# Binding around a tryptophan on a family 24 glycoside hydrolase

A tryptophan, with acidic residues, serines and aliphatic side chains nearby, marked the binding site on this target, a glycoside hydrolase family 24 protein from Alphaproteobacteria.

Target sequence, possibly a single domain: MIEEFQDILFPQNLGFSVSRIIERFTKVQNFLSGHEQRNTAKYHSKRKYMLGVAAKSFAELAKVTDFYEARRGPLIGFKWHDILDFKSCAIEDDISASDQKIGIYDGVVSEFQLTKTYGDAVDDEQNYIRKITKPRATSLRIAVDEVELSASHFWVDGLTGIVSILPSAGLVVDAQISAGYEFDVAVRFAGNELQVDYSSFKAGEIAQIPLIEILD

Starting minibinder, 89 residues: MLDDYRLSDAELAGFNDRERSVLQALVQFSQRAIADGNDPIAVYLFLGGQVRKRTGSDEALRFFLAWAAEREPDVADELLRRAHERFNS

Predicted starting complex, target first:
């Protein structure tokens, strides 16, 4: 059975350029009265990346082509490192176990989905809460009521972003669980073709490699 | 180091990439958790549940429990008895 996602990063060390796109699905309606109404049916944004690989050897271009074929174009997802948004904190800061509040222990369930909150509102309905499914497991730090928990008491599923805390951690009801981490973006190739332009001088380019975030 | 423990390719024969990744991670994690003073039976029973939940594979669960029983011969019978009660309901 072919898996829908593979735990592999898009090839690094190719010196590519990137156009990063954050897509929202807000509908803006303008009425004859001059009033404006804004609505959305989709809570989550979707990220897109347009990559360019220029002036590279045939061997370097073959790495991209081989990667594309191994995923069968858009069929199989993979990981992308977004250098502008890959931490539980600001890019210039060090990760802290208290960076992101990910849940409150209810006395029963000791599994917590990693999330990143965008916004400063006290009411979470006013903030955007992003589901993080591809954490870098070795970067993960967990705090319980602001006190860091030993790594021997938790693990994370690197393909779902669900943290499991061992019973021996001794969580008490209403304990605030928080997390610090680095993460990658789940993406796929956007289309069913990859165009490679080359010359007789054994050099070439791929003008656009469209990647699209997989939400789920 | 405990972080260097790894299952061999031969031990993982017949498992897909997802199952292998989960088994490797949980085998390594179990050794760190036990070295930190956690009760081995409690650790292995909890992680067995995680193996089945994350892989959807009863074969991966049986492998993990058999492996755990070999690691803890003094409590293997009790581990497997409790695992049978927990995972076959």
């Amino acid at each position: 059975m072919i898996e829908e996602f593979q735990d592999i990063l898009f090839p690094q060390n190719l010196g590519f350029s990137v156009s990063r796109i954050i897509e929202r699905f807000t509908k803006v309606q303008n009425f004859l009265s001059g009033h404006e109404q804004r609505n959305t049916a989709k809570y989550h944004s979707k990220r897109k990346y347009m990559l360019g690989v220029a002036a590279k050897s045939f061997a370097e271009l073959a790495k991209v082509t081989d990667f594309y074929e191994a995923r069968r174009g858009p069929l199989i997802g993979f990981k992308w490192h977004d250098i502008l948004d890959f931490k539980s904190c600001a890019i210039e800061d060090d990760i802290s176990a208290s960076d992101q509040k990910i849940g409150i222990y209810d006395g029963v369930v000791s599994e917590f989905q990693l999330t990143k909150t965008y916004g400063d509102a006290v009411d979470d309905e006013q903030n955007y809460i992003r589901k993080i499914t591809k954490p870098r497991a070795t970067s993960l730090r967990i705090a319980v009521d602001e006190v860091e928990l030993s790594a021997s008491h938790f693990w994370v599923d690197g393909l779902t972003g669900i943290v499991s805390i061992l019973p021996s951690a001794g969580l008490v009801v209403d304990a605030q669980i928080s997390a610090g981490y680095e993460f990658d973006v789940a993406v796929r190739f956007a289309g069913n073709e990859l165009q490679v332009d080359y010359s007789s001088f054994k050099a070439g380019e791929i003008a656009q490699i469209p990647l699209i975030e997989i939400l789920d | 180091m405990l972080d260097d423990y790894r299952l061999s390719d031969a031990e993982l024969a017949g498992f897909n990439d997802r199952e292998r990744s989960v088994l490797q991670a949980l085998v390594q994690f179990s050794q760190r958790a036990i070295a930190d003073g956690n009760d081995p039976i409690a650790v292995y029973l909890f992680l067995g549940g995680q193996v089945r939940k994350r892989t959807g594979s009863d074969e991966a669960l049986r492998f993990f429990l058999a492996w755990a029983a070999e690691r803890e011969p003094d409590v293997a019978d009790e581990l497997l008895r409790r695992a049978h009660e927990r995972f076959n309901s």

All structures and outcomes here were computed, with a prediction rather than an experiment deciding each comparison.

That tryptophan, the target's Trp155, lay on a strand and met the binder's Leu26 and Phe29 from helix 1 and Arg54 from helix 2. Each design was made from, and compared with, the current lead, initially the starting sequence.

## 1. R18H

The binder's Arg18, on helix 1, formed a salt bridge with target Asp157 and rested against Leu159. The binding outlook for R18H was likely negative. Histidine still reached both, but a hydrogen bond replaced the salt bridge, suggesting that the charge mattered. Binder Asn38 also lost its bond to target Ser168.

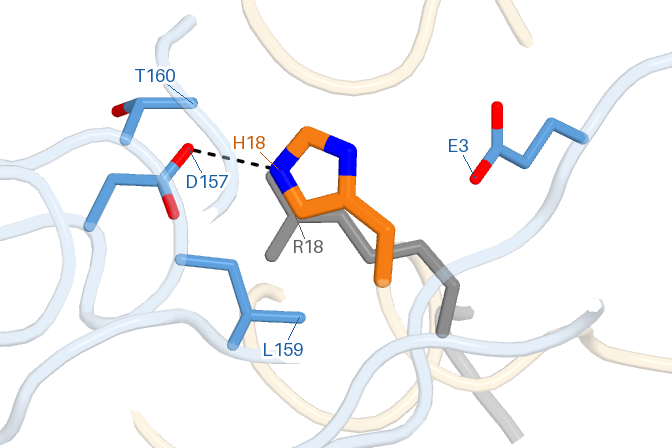
R18H near target Asp157 and Leu159, with the old side chain gray, the new one orange and target residues blue. In every panel, a dashed line is a polar contact in that particular model; the text counts only contacts that most of the models share.

## 2. F46Y

On binder helix 2, Phe46 lay against target Ser164, Leu166 and Pro167. With F46Y, the binder was expected to bind far less tightly. No reliable bound arrangement emerged, so contacts could not explain the cost of the hydroxyl in this design.

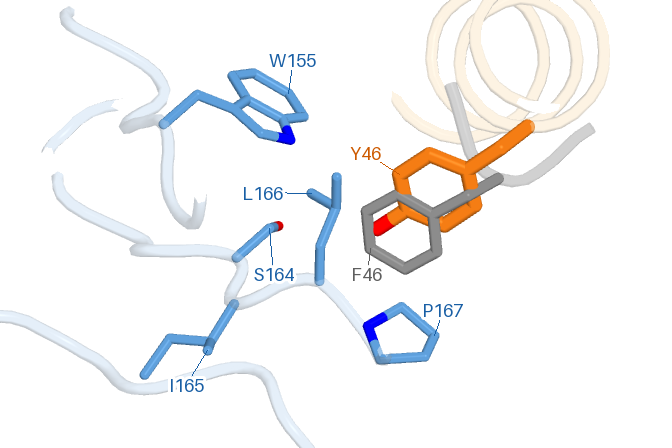
F46Y beside target Ser164, Leu166 and Pro167.

## 3. A33T

Ala33, on binder helix 1, only grazed target Ser152 and Leu166. Once A33T was introduced, the predicted interaction weakened sharply. The binder could not be placed with confidence; perhaps a branched side chain fitted this spot poorly.

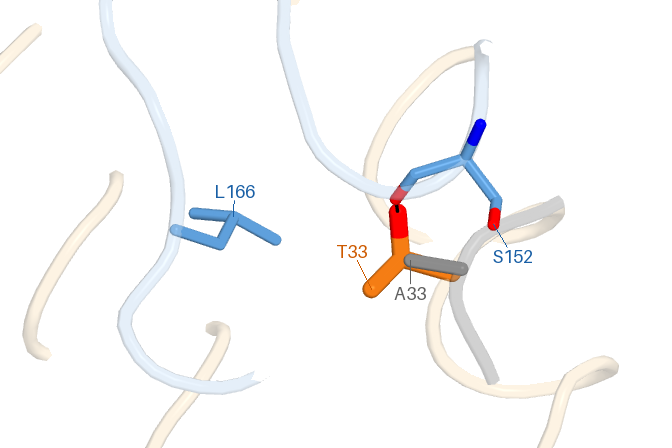
A33T beside target Ser152 and Leu166.

## 4. L26A

The binder's Leu26 leaned on target Trp155. The predicted outlook for L26A was strongly negative. The complex became uncertain, plausibly because alanine was too short to cover the indole ring.

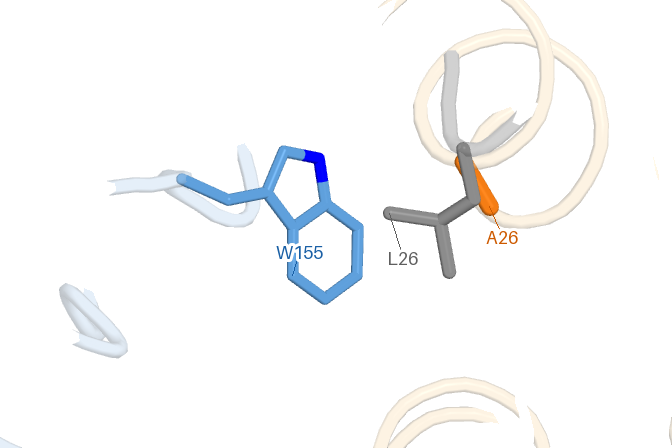
L26A beside target Trp155.

## 5. A25S

Ala25, on binder helix 1, had no consistent contact with the target. With A25S, the binder was expected to bind much more tightly. Serine hydrogen-bonded to target Trp155 and nestled against it, probably adding a directional anchor with little bulk. This design became the current lead.

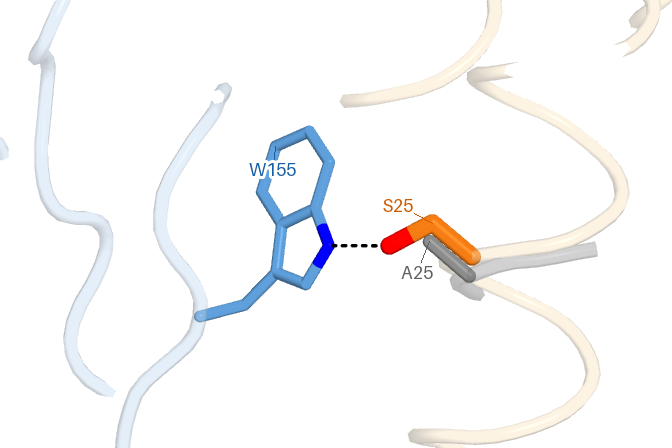
A25S beside target Trp155.

## 6. R54E

The binder's Arg54 formed a salt bridge with target Glu111 and lay along Trp155, Asp157 and Ile162. Once R54E was introduced, the modelled interaction weakened greatly. No dependable complex resulted, likely because a negative charge now faced acidic target residues.

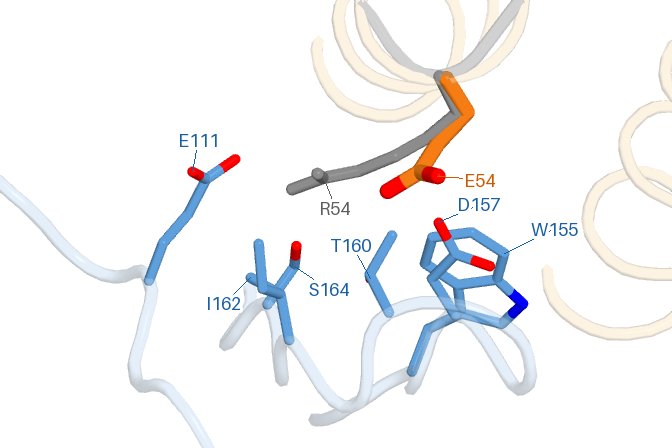
R54E laid onto the earlier design's pose, near target Glu111, Trp155, Asp157 and Ile162.

## 7. A33I/N38Q

Binder Ala33 skimmed target Ser152 and Leu166, while Asn38, in a binder loop, hydrogen-bonded to target Ser168. For A33I/N38Q, the binding outlook was likely negative.

Ile33 pressed against Ser152, and Gln38 bonded to that serine's backbone while keeping Ser168. However, binder Asp36 lost its hydrogen bond and packing with Ser152. Isoleucine may have crowded it out, although this design could not separate the swaps.

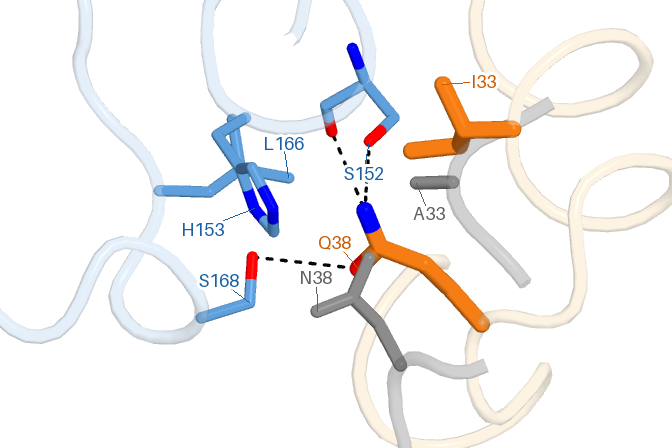
A33I/N38Q among target Ser152, His153, Leu166 and Ser168.

## 8. A33S/K53Y

Binder Ala33 sat at the fringe of target Ser152, and Lys53, on binder helix 2, formed a salt bridge with target Glu111. With A33S/K53Y, the binder was expected to bind far less tightly.

Ser33 hydrogen-bonded to the Ser152 backbone, binder Asn38 shifted from target Ser168 to Ser152, and Tyr53 scarcely reached Glu111. The lost charge pair was a plausible cause, but either swap could have contributed.

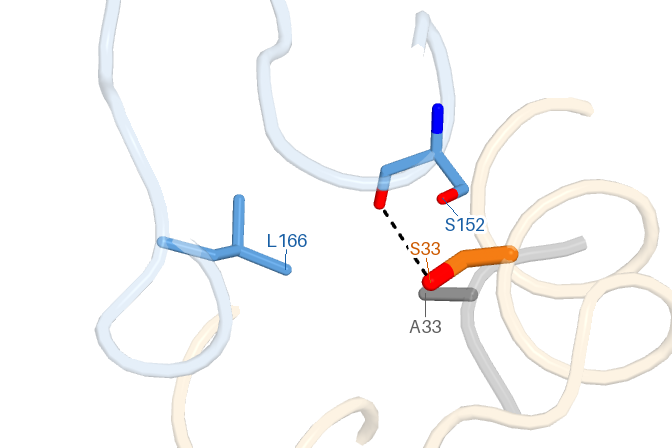
A33S beside target Ser152 and Leu166.

## 9. Q50I

Gln50, on binder helix 2, hydrogen-bonded to target Glu111 and Ser164. Once Q50I was introduced, the predicted interaction strengthened. Isoleucine gave up those bonds and packed against target Trp155 and Ser164. Interface hydrogen bonds must compete with water, so nonpolar cover for the tryptophan may have been worth more. Q50I joined A25S in the current lead.

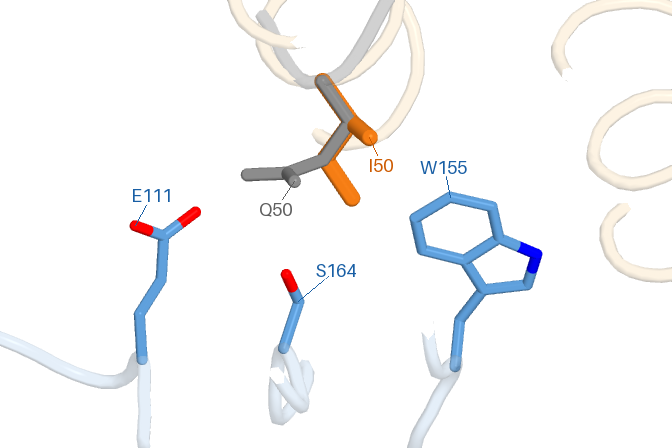
Q50I among target Glu111, Trp155 and Ser164.

## 10. R18Y

Binder Arg18 still paired with target Asp157 and touched Leu159. The binding outlook for R18Y was likely negative. Tyrosine contacted both and hydrogen-bonded to Asp157, while binder Asn16 gained contact with target Glu3. As with histidine, a hydrogen bond seemed a poor substitute for the salt bridge.

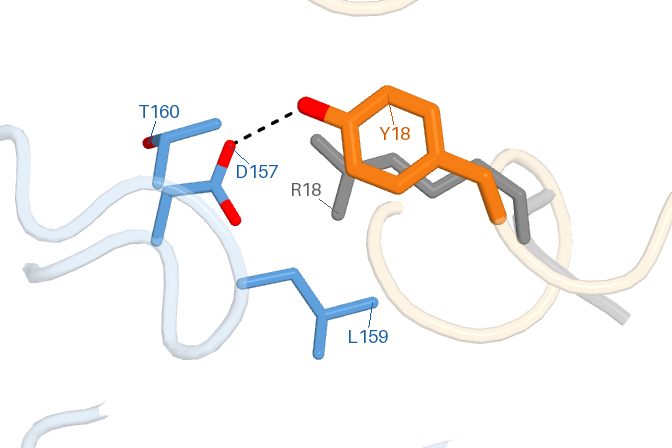
R18Y near target Asp157, Leu159 and Thr160.

## 11. F46I

The ring of binder Phe46 spanned target Ser164, Ile165, Leu166 and Pro167. With F46I, the binder was expected to bind much less tightly. Isoleucine reached only Leu166 and Pro167, suggesting that this stretch needed the breadth of an aromatic ring.

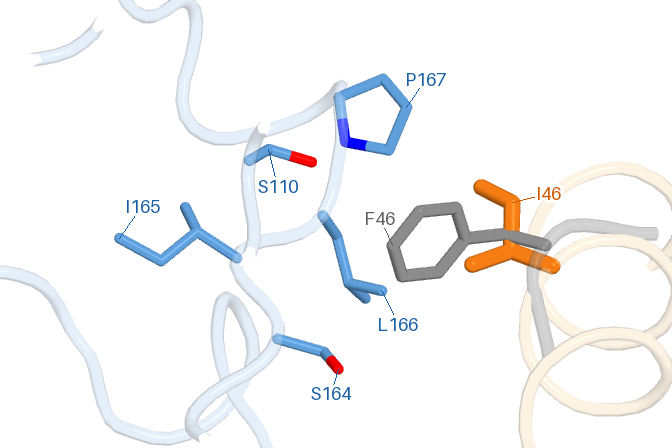
F46I beside target Ser164, Ile165, Leu166 and Pro167.

## 12. R54H/E72S

In the current lead, Arg54 formed salt bridges with target Glu111 and Asp157, while Glu72, in a binder loop, had no lasting target contact. Once R54H/E72S was introduced, the computed interaction weakened sharply.

His54 kept the packing against target Trp155, Asp157 and Ile162, but offered the acids only hydrogen bonds. Ser72 remained unengaged, making the lost positive charge the likelier cause, though neither swap was tested alone.

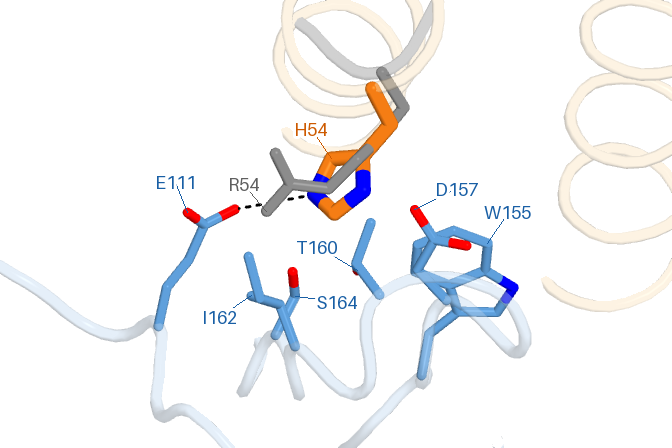
R54H among target Glu111, Trp155, Asp157 and Ile162.

## 13. L26F

Binder Leu26 still rested on target Trp155. The predicted outlook for L26F was strongly negative. The binder's placement became unreliable. Since both shrinking and enlarging this residue fared badly, the position probably depended on leucine's size and shape.

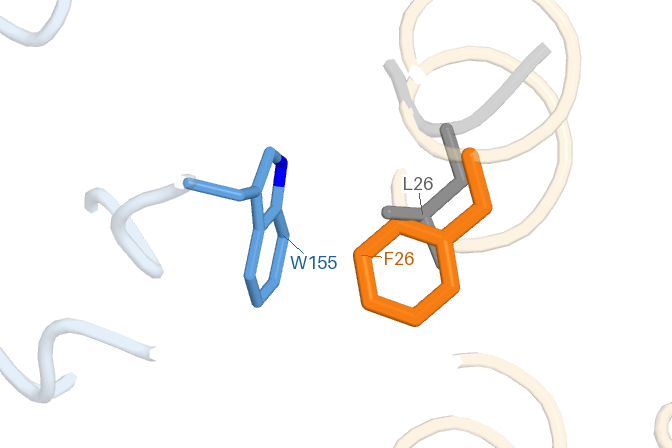
L26F beside target Trp155.

## 14. N38Q/I50V

Binder Asn38 hydrogen-bonded to target Ser168, and binder Ile50 touched target Trp155 and Ser164. With N38Q/I50V, the binder was expected to bind more tightly.

Gln38 kept the Ser168 bond and added hydrogen bonds to target His153 and to the side chain and backbone of Ser152. Val50 stayed on Trp155 but let go of Ser164. Glutamine's longer reach may have helped, although the gain belonged to the pair, and N38Q had fared worse alongside A33I. Both swaps entered the current lead.

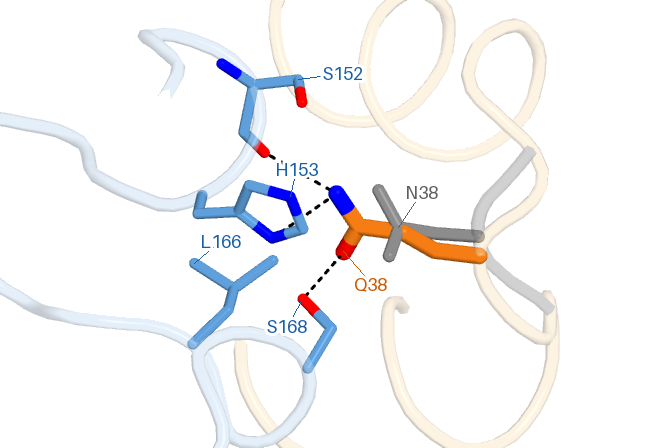
N38Q near target Ser152, His153 and Ser168.

## 15. D17E/F46Y

Asp17, on binder helix 1, sat near the similarly charged target Glu3, and binder Phe46 covered target Ser164 through Pro167. Once D17E/F46Y was introduced, the predicted interaction persisted essentially unaltered, and the current lead was retained.

Glu17 made no regular target contact. Tyr46 kept the ring's packing and hydrogen-bonded to target Ser110 and the Ile165 backbone. The contrast with design 2 suggested that tolerance for tyrosine depended on the rest of the binder, but the contacts did not show how.

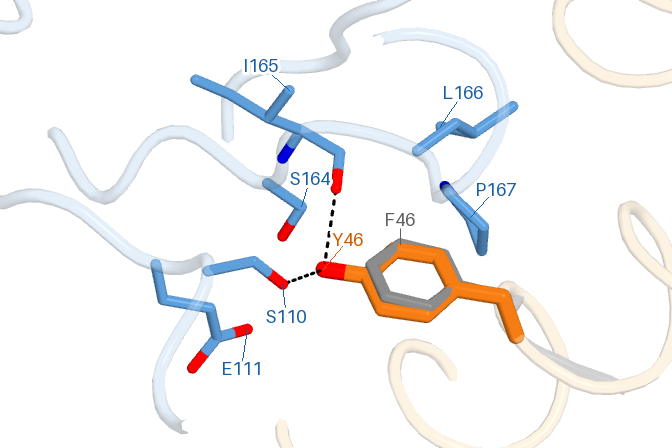
F46Y near target Ser110, Ser164, Ile165, Leu166 and Pro167.

## 16. S25T

Binder Ser25 hydrogen-bonded to target Trp155 and fitted against it. The binding outlook for S25T was likely negative. Threonine kept the bond but lost the packing, perhaps because its extra methyl hindered a close approach.

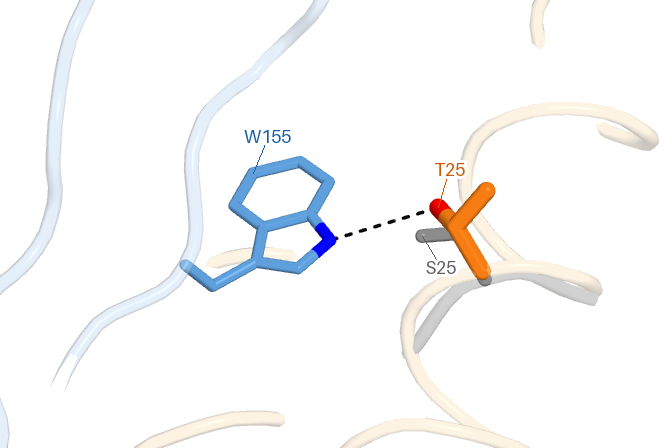
S25T beside target Trp155.

## What the predictions favored

Design 14, carrying A25S/N38Q/Q50V, was the best overall and was predicted to bind far better than the start.

Final sequence: MLDDYRLSDAELAGFNDRERSVLQSLVQFSQRAIADGQDPIAVYLFLGGVVRKRTGSDEALRFFLAWAAEREPDVADELLRRAHERFNS

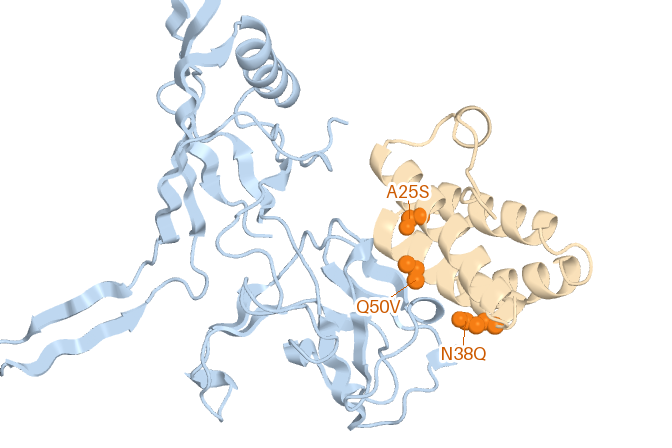
The final complex, with the target pale blue, the binder pale orange and side chains that differ from the start as orange spheres.

The predictions favored a close fit around target Trp155: a small hydrogen-bonding serine at binder position 25, leucine at 26, and valine or isoleucine at 50. Binder Phe29 also touched the tryptophan but was never varied. Position 46 called for an aromatic ring over target Ser164 through Pro167, with phenylalanine the safer choice.

Around that core, the predictions favored positive charges at binder positions 18, 53 and 54, facing target Asp157 and Glu111, although Lys53 was changed only in a pair. Glutamine at 38, accompanied by Val50, suited the target's polar patch of Ser152, His153 and Ser168.

The changes to avoid were removing or reversing those charges, resizing binder Leu26, branching at 25 and losing the ring at 46. Every design that enlarged binder Ala33 was also predicted to bind more weakly.